Our target was a DUF892 family protein from the Asgard group of archaea. The site was a mostly helical surface, with aromatic and aliphatic side chains set among polar ones and a short loop at one edge.

Here is the target's sequence: MARRDNPVYNMLNLALANSLNHMQFYLDAANAVETPKIKALLMVLAEAEEELAEKIEDMMITGIVDEVSEAAGIHLEEPDETPFDLAREDSDPRIFICNKALRQEANGFSFYRSIAIRAKSDVVRSLFTYFAHFKTEQIRKIRRICDTF

The starting binder had 70 residues, forming two helices and a tail: DEEDEEDEEEEQAELNRLLGKLPNALQKRRKRRKEGPPSLEDIVKEQDEIDELIKEALKVILSSFDFKPD

Modelled complex:
């Protein structure tokens, strides 16, 4: 009802859509790839997006953004966005999907961080700092597996 | 009470345009999934399209209320 006109609710609803879209991408890609380690990585990334989506849904329902309070202590480190072995990207499906996942999460980090830096509201700044931090964790997972190829 | 009606109309029009495109893109992806398993290239392309629409809609919402221009 009146919640649909609340700017924070609308921001959360679009962030929810973004997490669900990334979750679906990782699930679809896991079904399309053959390498067991990559399939497992994509499933882990999908599970993380599902967990974030659940937290966003909780924030929308309760109006309480507890993760925002925890975000106040988060230090955003620049993630390592160095591409994996570009010479093999066009010929090795493992390298292709690793770089696609990396670029996708790096773009998400930059997007959320730019919002956090420019936000006038403490709530919006902390929320998108939390989302940017989440993307750094996804990148760490990608690097841990994809550096082995 | 400083209001720029031209800017608000442009922002609302842009949001309406993006909100019309997003359901269509989601519907197209769902339809393609029913036609058979997608290639990895198709999955990537569909994801990029939908992700961009979501990000553009979020930018419009943020620019209206809680955003510093650069």
């Amino acid at each position: 009802m009146a919640r649909r006109d609340n700017p924070v609710y609308n921001m959360l609803n679009l962030a929810l859509a973004n997490s669900l879209n990334h979750m679906q991408f990782y699930l679809d890609a896991a079904n399309a790839v053959e390498t067991p380690k990559i399939k497992a990585l994509l499933m882990v990334l999908a599970e993380a997006e599902e967990e974030l989506a659940e937290k966003i849904e909780d924030m929308m329902i309760t109006g309480i953004v507890d993760e925002v309070s925890e975000a106040a202590g988060i230090h955003l480190e620049e993630p390592d966005e160095t591409p994996f072995d570009l010479a093999r990207e066009d010929s090795d499906p493992r390298i292709f999907i690793c770089n696609k996942a990396l670029r996708q999460e790096a773009n998400g980090f930059s997007f959320y961080r730019s919002i956090a830096i420019r936000a006038k509201s403490d709530v919006v700044r902390s929320l998108f700092t939390y989302f940017a931090h989440f993307k750094t964790e996804q990148i760490r997972k990608i690097r841990r597996i994809c550096d082995t190829f | 009470d400083e209001e720029d009606e031209e800017d608000e109309e442009e922002e609302q029009a842009e949001l309406n345009r993006l909100l019309g495109k997003l359901p269509n893109a989601l519907q197209k992806r769902r339809k393609r999934r029913k036609e058979g398993p997608p290639s990895l290239e198709d999955i990537v392309k569909e994801q990029d399209e939908i992700d961009e629409l979501i990000k553009e809609a979020l930018k419009v919402i943020l620019s209206s209320f809680d955003f510093k221009p650069d």

All the structures were computed, and every effect I describe comes from a model's assessment of the interface rather than from a measurement.

Carrying F67K and K68W, the binder was predicted to bind like the starting design. In its tail, F67 had rested on target I115 and R118, and K68 had hydrogen-bonded to R118. Neither replacement kept a steady contact, so those interactions seemed dispensable at this stage.

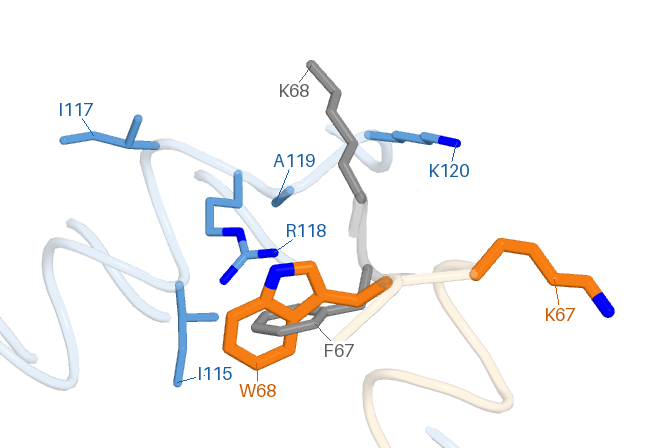
F67K and K68W near target I115, R118 and K120, with old side chains gray, new ones orange and target residues blue. Here and below, any dashes link polar atoms that lie close in one sampled model; the text goes by what most predictions agree on, which may be fewer bonds.

Predicted affinity after I43T and V44I, in the second helix, was about unchanged. Threonine kept isoleucine's contacts with target F25 and D28, and added a hydrogen bond to D28. Binder position 44 traded target F25 for F96 while staying against K100. Neither mutation was kept.

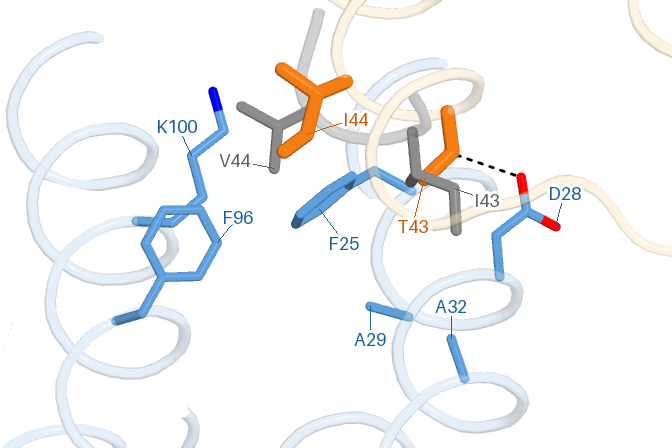
I43T and V44I with target F25, D28, F96 and K100.

Scoring L62K with D66E suggested poorer binding, and the model could not place this binder reliably. L62, late in the second helix, had lain against target M11 and I115, while the tail's D66 had bonded to the backbone of K120. A charge on that greasy patch may have been costly, but the pair was never separated.

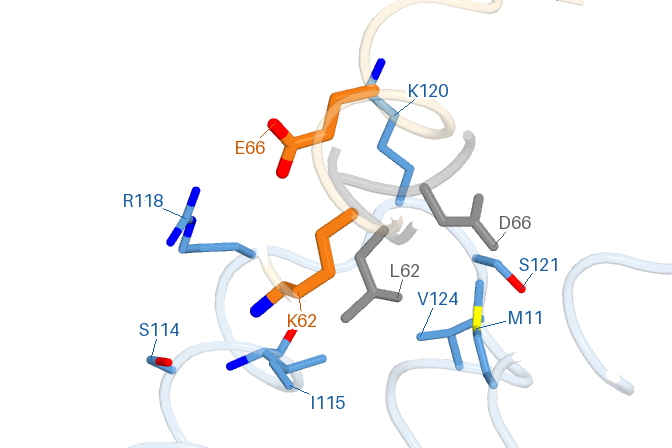
L62K and D66E, laid onto the earlier pose, near target M11, I115 and K120.

With L62M alone, the binder was expected to bind about as well as before. Methionine stayed on target I115 and exchanged M11 for R118. One flexible nonpolar side chain apparently stood in for another, and the starting design remained the best so far.

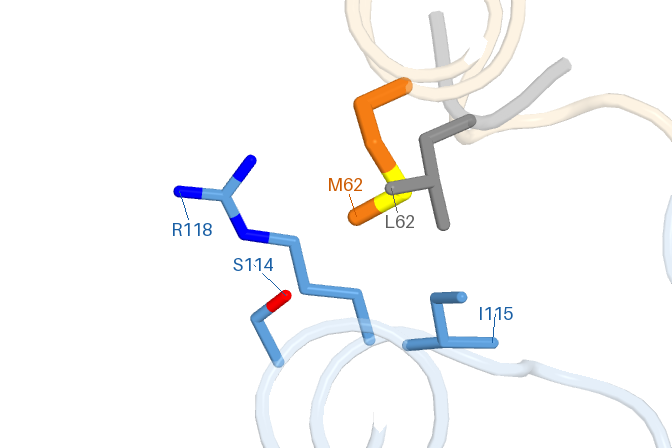
L62M beside target I115 and R118, with the old binder laid onto the new pose.

Modelled affinity after F67R was also little changed. The tail lost the ring's packing against target I115 and R118, and binder I54 left target A17. Binder D66, however, gained a salt bridge to target R118, which may have compensated.

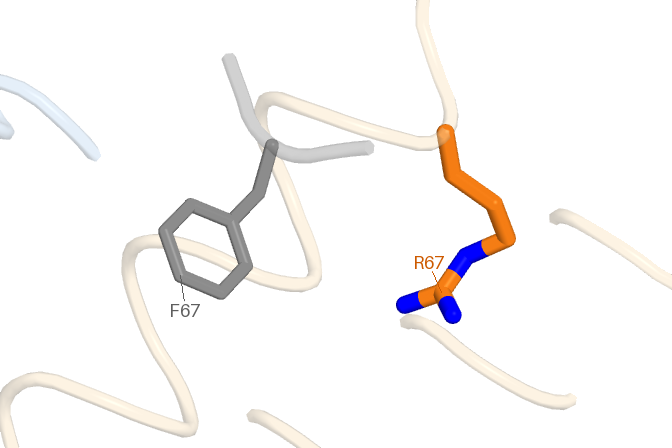
F67R, with the old binder laid onto the new pose and no target residue close enough to draw.

The prediction for R29S pointed to poorer binding. From the first helix, arginine had hydrogen-bonded to target N21 and leaned on Q24. Serine is much shorter, but with no trustworthy pose for this design, I can't say that losing those contacts was the cause.

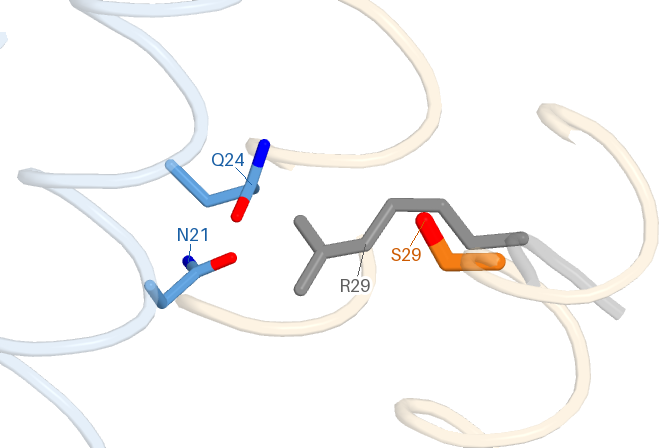
R29S with target N21 and Q24.

Carrying L15Y and L26F, the binder was predicted to bind better than the best design so far. Neither leucine, both in the first helix, had made steady contact. Tyrosine now lay against target N10 and hydrogen-bonded to its backbone, while phenylalanine settled on target N21. The larger rings probably bridged gaps that leucine could not, though their separate shares are unknown. Both were carried forward.

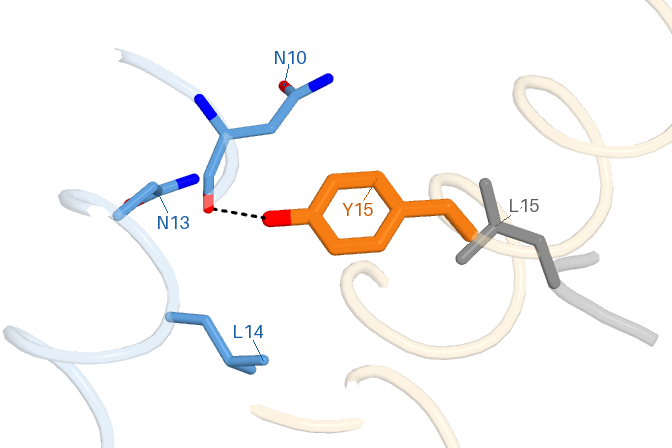
L15Y with target N10, N13 and L14.

Computed affinity after L58A improved, and this mutation was kept too. In the second helix, leucine had touched target L14, F111 and I115, whereas alanine touched only F111. Binder A57 lost target L14, but binder L19, Q47 and D66 made new contacts with target N13, N21 and P7, respectively. Removing bulk perhaps let the whole binder settle more comfortably.

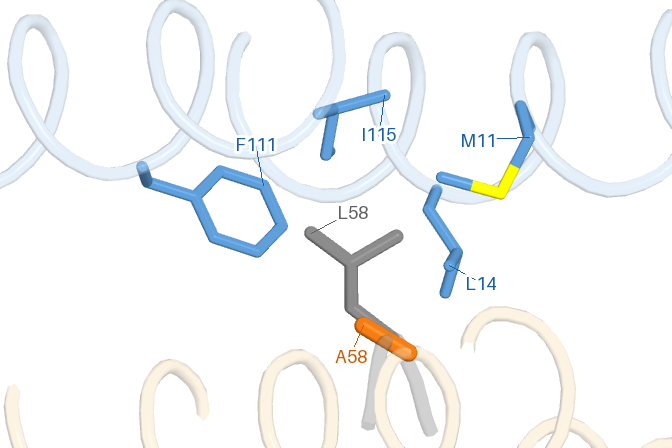
L58A among target M11, L14, F111 and I115.

Scoring E9D with P38D suggested weaker binding. E9, in the first helix, had only grazed target M1, and position 38, between the helices, just brushed target A32 before and after. Further off, binder Y15 lost target L14, and Q47 lost a backbone hydrogen bond with target N21. The local contacts explain little, though replacing proline may have loosened the turn.

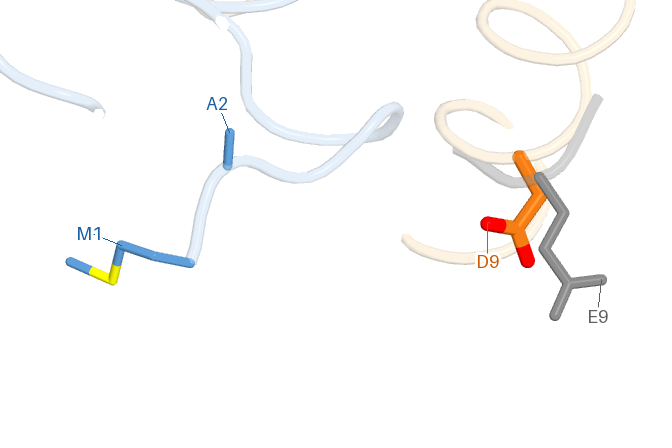
E9D near target M1 and A2.

With N16D, the binder was expected to match the best design so far. This first-helix position made no lasting contact as either amide or acid, which probably explains the indifference. Binder L62 picked up packing on target R118, but the mutation was left behind.

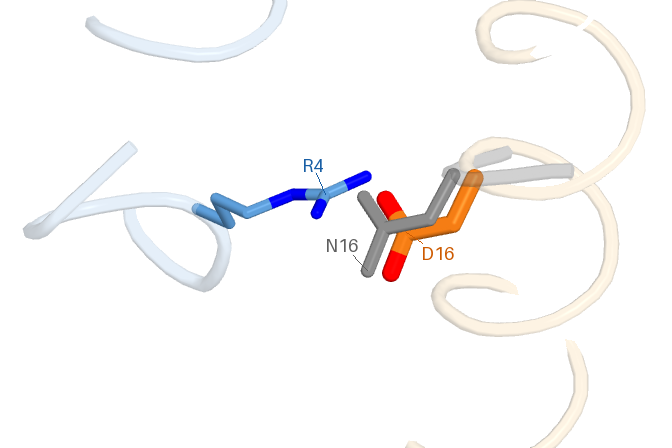
N16D near target R4.

Predicted affinity after L40R and V44R was reduced. Early in the second helix, L40 had nestled against target A29, A32 and F96, and V44 against F96 and K100. R40 kept only F96, and R44 hardly reached K100. Binder D48 also lost its salt bridge to target K100, and Q47 a hydrogen bond to target N21. Long, positive side chains seemed ill suited to a nonpolar patch bordered by lysine.

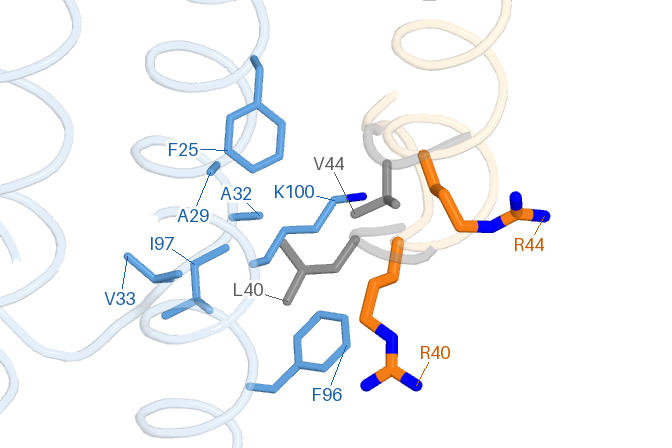
L40R and V44R with target A29, A32, F96 and K100.

The model suggested poorer binding for I43V with F65Y. Valine preserved the second helix's contacts with target F25 and D28 and added A29. In the tail, Y65 lay on target P7 and M11, but the position's backbone hydrogen bond to K120 disappeared. Binder F67 and K68 also lost packing on target V124 and K120. I suspect the shifted tail, although neither mutation was tested alone.

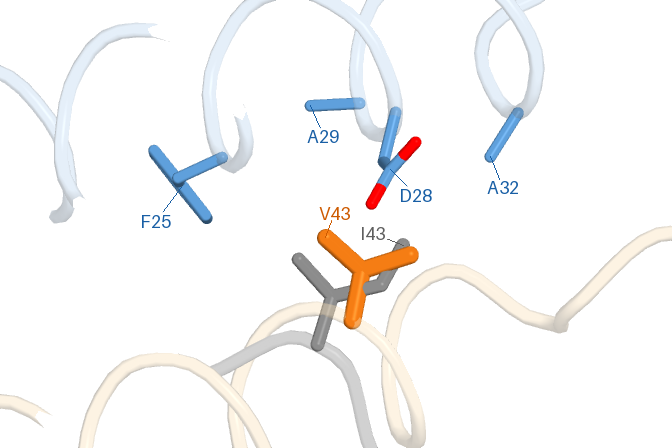
I43V with target F25, D28, A29 and A32.

Carrying E9A and R29E in its first helix, the binder was predicted to bind like the best design so far. Neither new residue held a contact, so arginine's links to target N21 and Q24 were gone, and binder L19 and F26 lost packing too. Gains elsewhere, including a salt bridge from binder K28 to target D28, may have offset this. Arginine at 29 was evidently not essential in this setting, and we stayed with the earlier design.

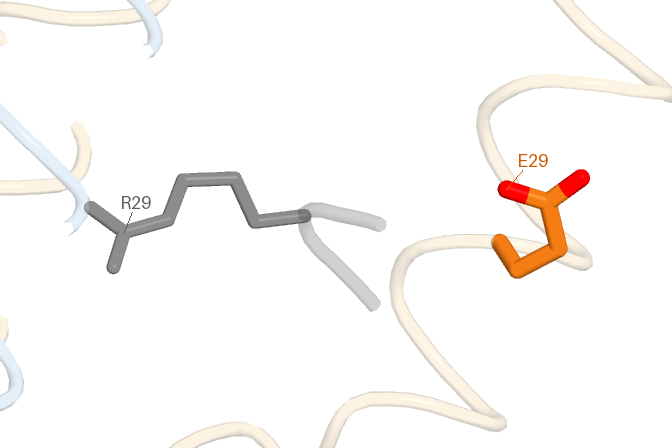
R29E, with the old binder laid onto the new pose and no target residue near enough to show.

Modelled affinity after F67Y fell. By now, the tail's F67 sat among target M11, R118, A119 and V124. Tyrosine made no steady contact, and binder F65 and D66 lost their backbone bonds to target K120. The hydroxyl may have been unwelcome in that largely nonpolar niche. Lysine and arginine had been tolerated here earlier, but in a design where F67 was seated differently.

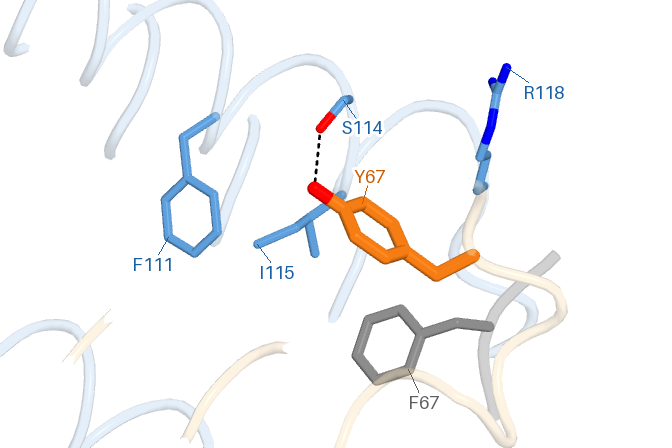
F67Y near target F111, I115 and R118, with the old binder laid onto the new pose.

Scoring Q47S with L62M suggested better binding, and both were kept. Midway along the second helix, glutamine had contacted target N21, H22, F25 and Q104. Serine retained hydrogen bonds to N21 and Q104 and packing on F25, while binder D51 took up bonding to target H22. Methionine added packing on target R118 to that on I115. Since L62M alone had been neutral, a better fit of the small serine is a plausible reason, but that comparison came from an earlier background.

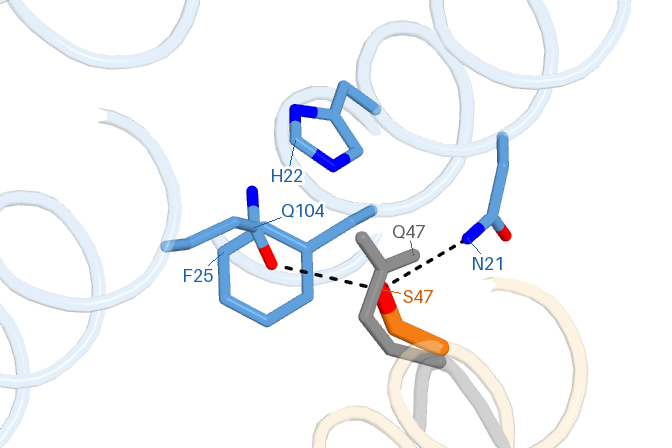
Q47S with target N21, H22, F25 and Q104.

With I61V, the binder was expected to bind much like the best design so far. Late in the second helix, valine kept isoleucine's contact with target M11 and added N10, while binder A57 regained target L14. Either branched side chain seemed adequate, and isoleucine stayed.

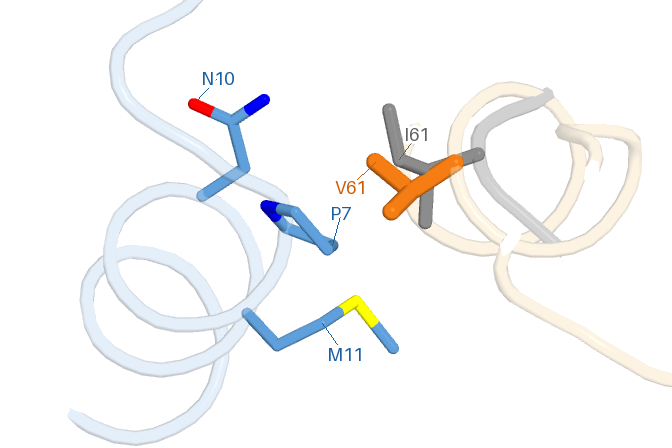
I61V near target P7, N10 and M11.

The best design overall therefore carried L15Y, L26F, Q47S, L58A and L62M. It was predicted to bind far better than the start, with a confidently modelled interface.

Here is its sequence: DEEDEEDEEEEQAEYNRLLGKLPNAFQKRRKRRKEGPPSLEDIVKESDEIDELIKEAAKVIMSSFDFKPD

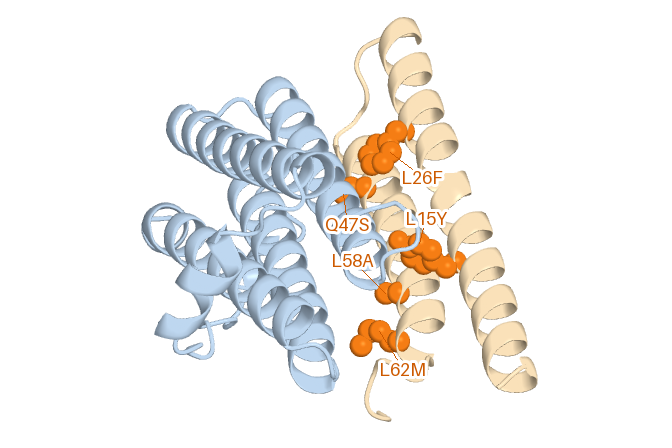
The final complex, with the target pale blue, the binder pale orange and the side chains that differ from the start as orange spheres.

So what did this target want? The predictions favored a second helix with nonpolar residues at binder positions 40 and 44, against target A29, F96 and K100, and a branched residue at 43 over target F25. They favored a small hydrogen-bonding side chain at 47 which, together with D51, served target N21, H22 and Q104, while binder D48 paired with target K100. Further along, the favored design placed I54 on target L14, a small alanine at 58 on F111, and nonpolar residues at 61 and 62 on M11 and I115.

On the first helix, the predictions favored rings at binder positions 15 and 26, reaching target N10 and N21. In the tail, they favored keeping F67 and the backbone bonds to target R118 and K120. They argued against serine at binder position 29, tyrosine at 67, and arginines at 40 and 44 together. The pairs L62K with D66E, E9D with P38D, and I43V with F65Y were also disfavored, though the blame within each remains unassigned.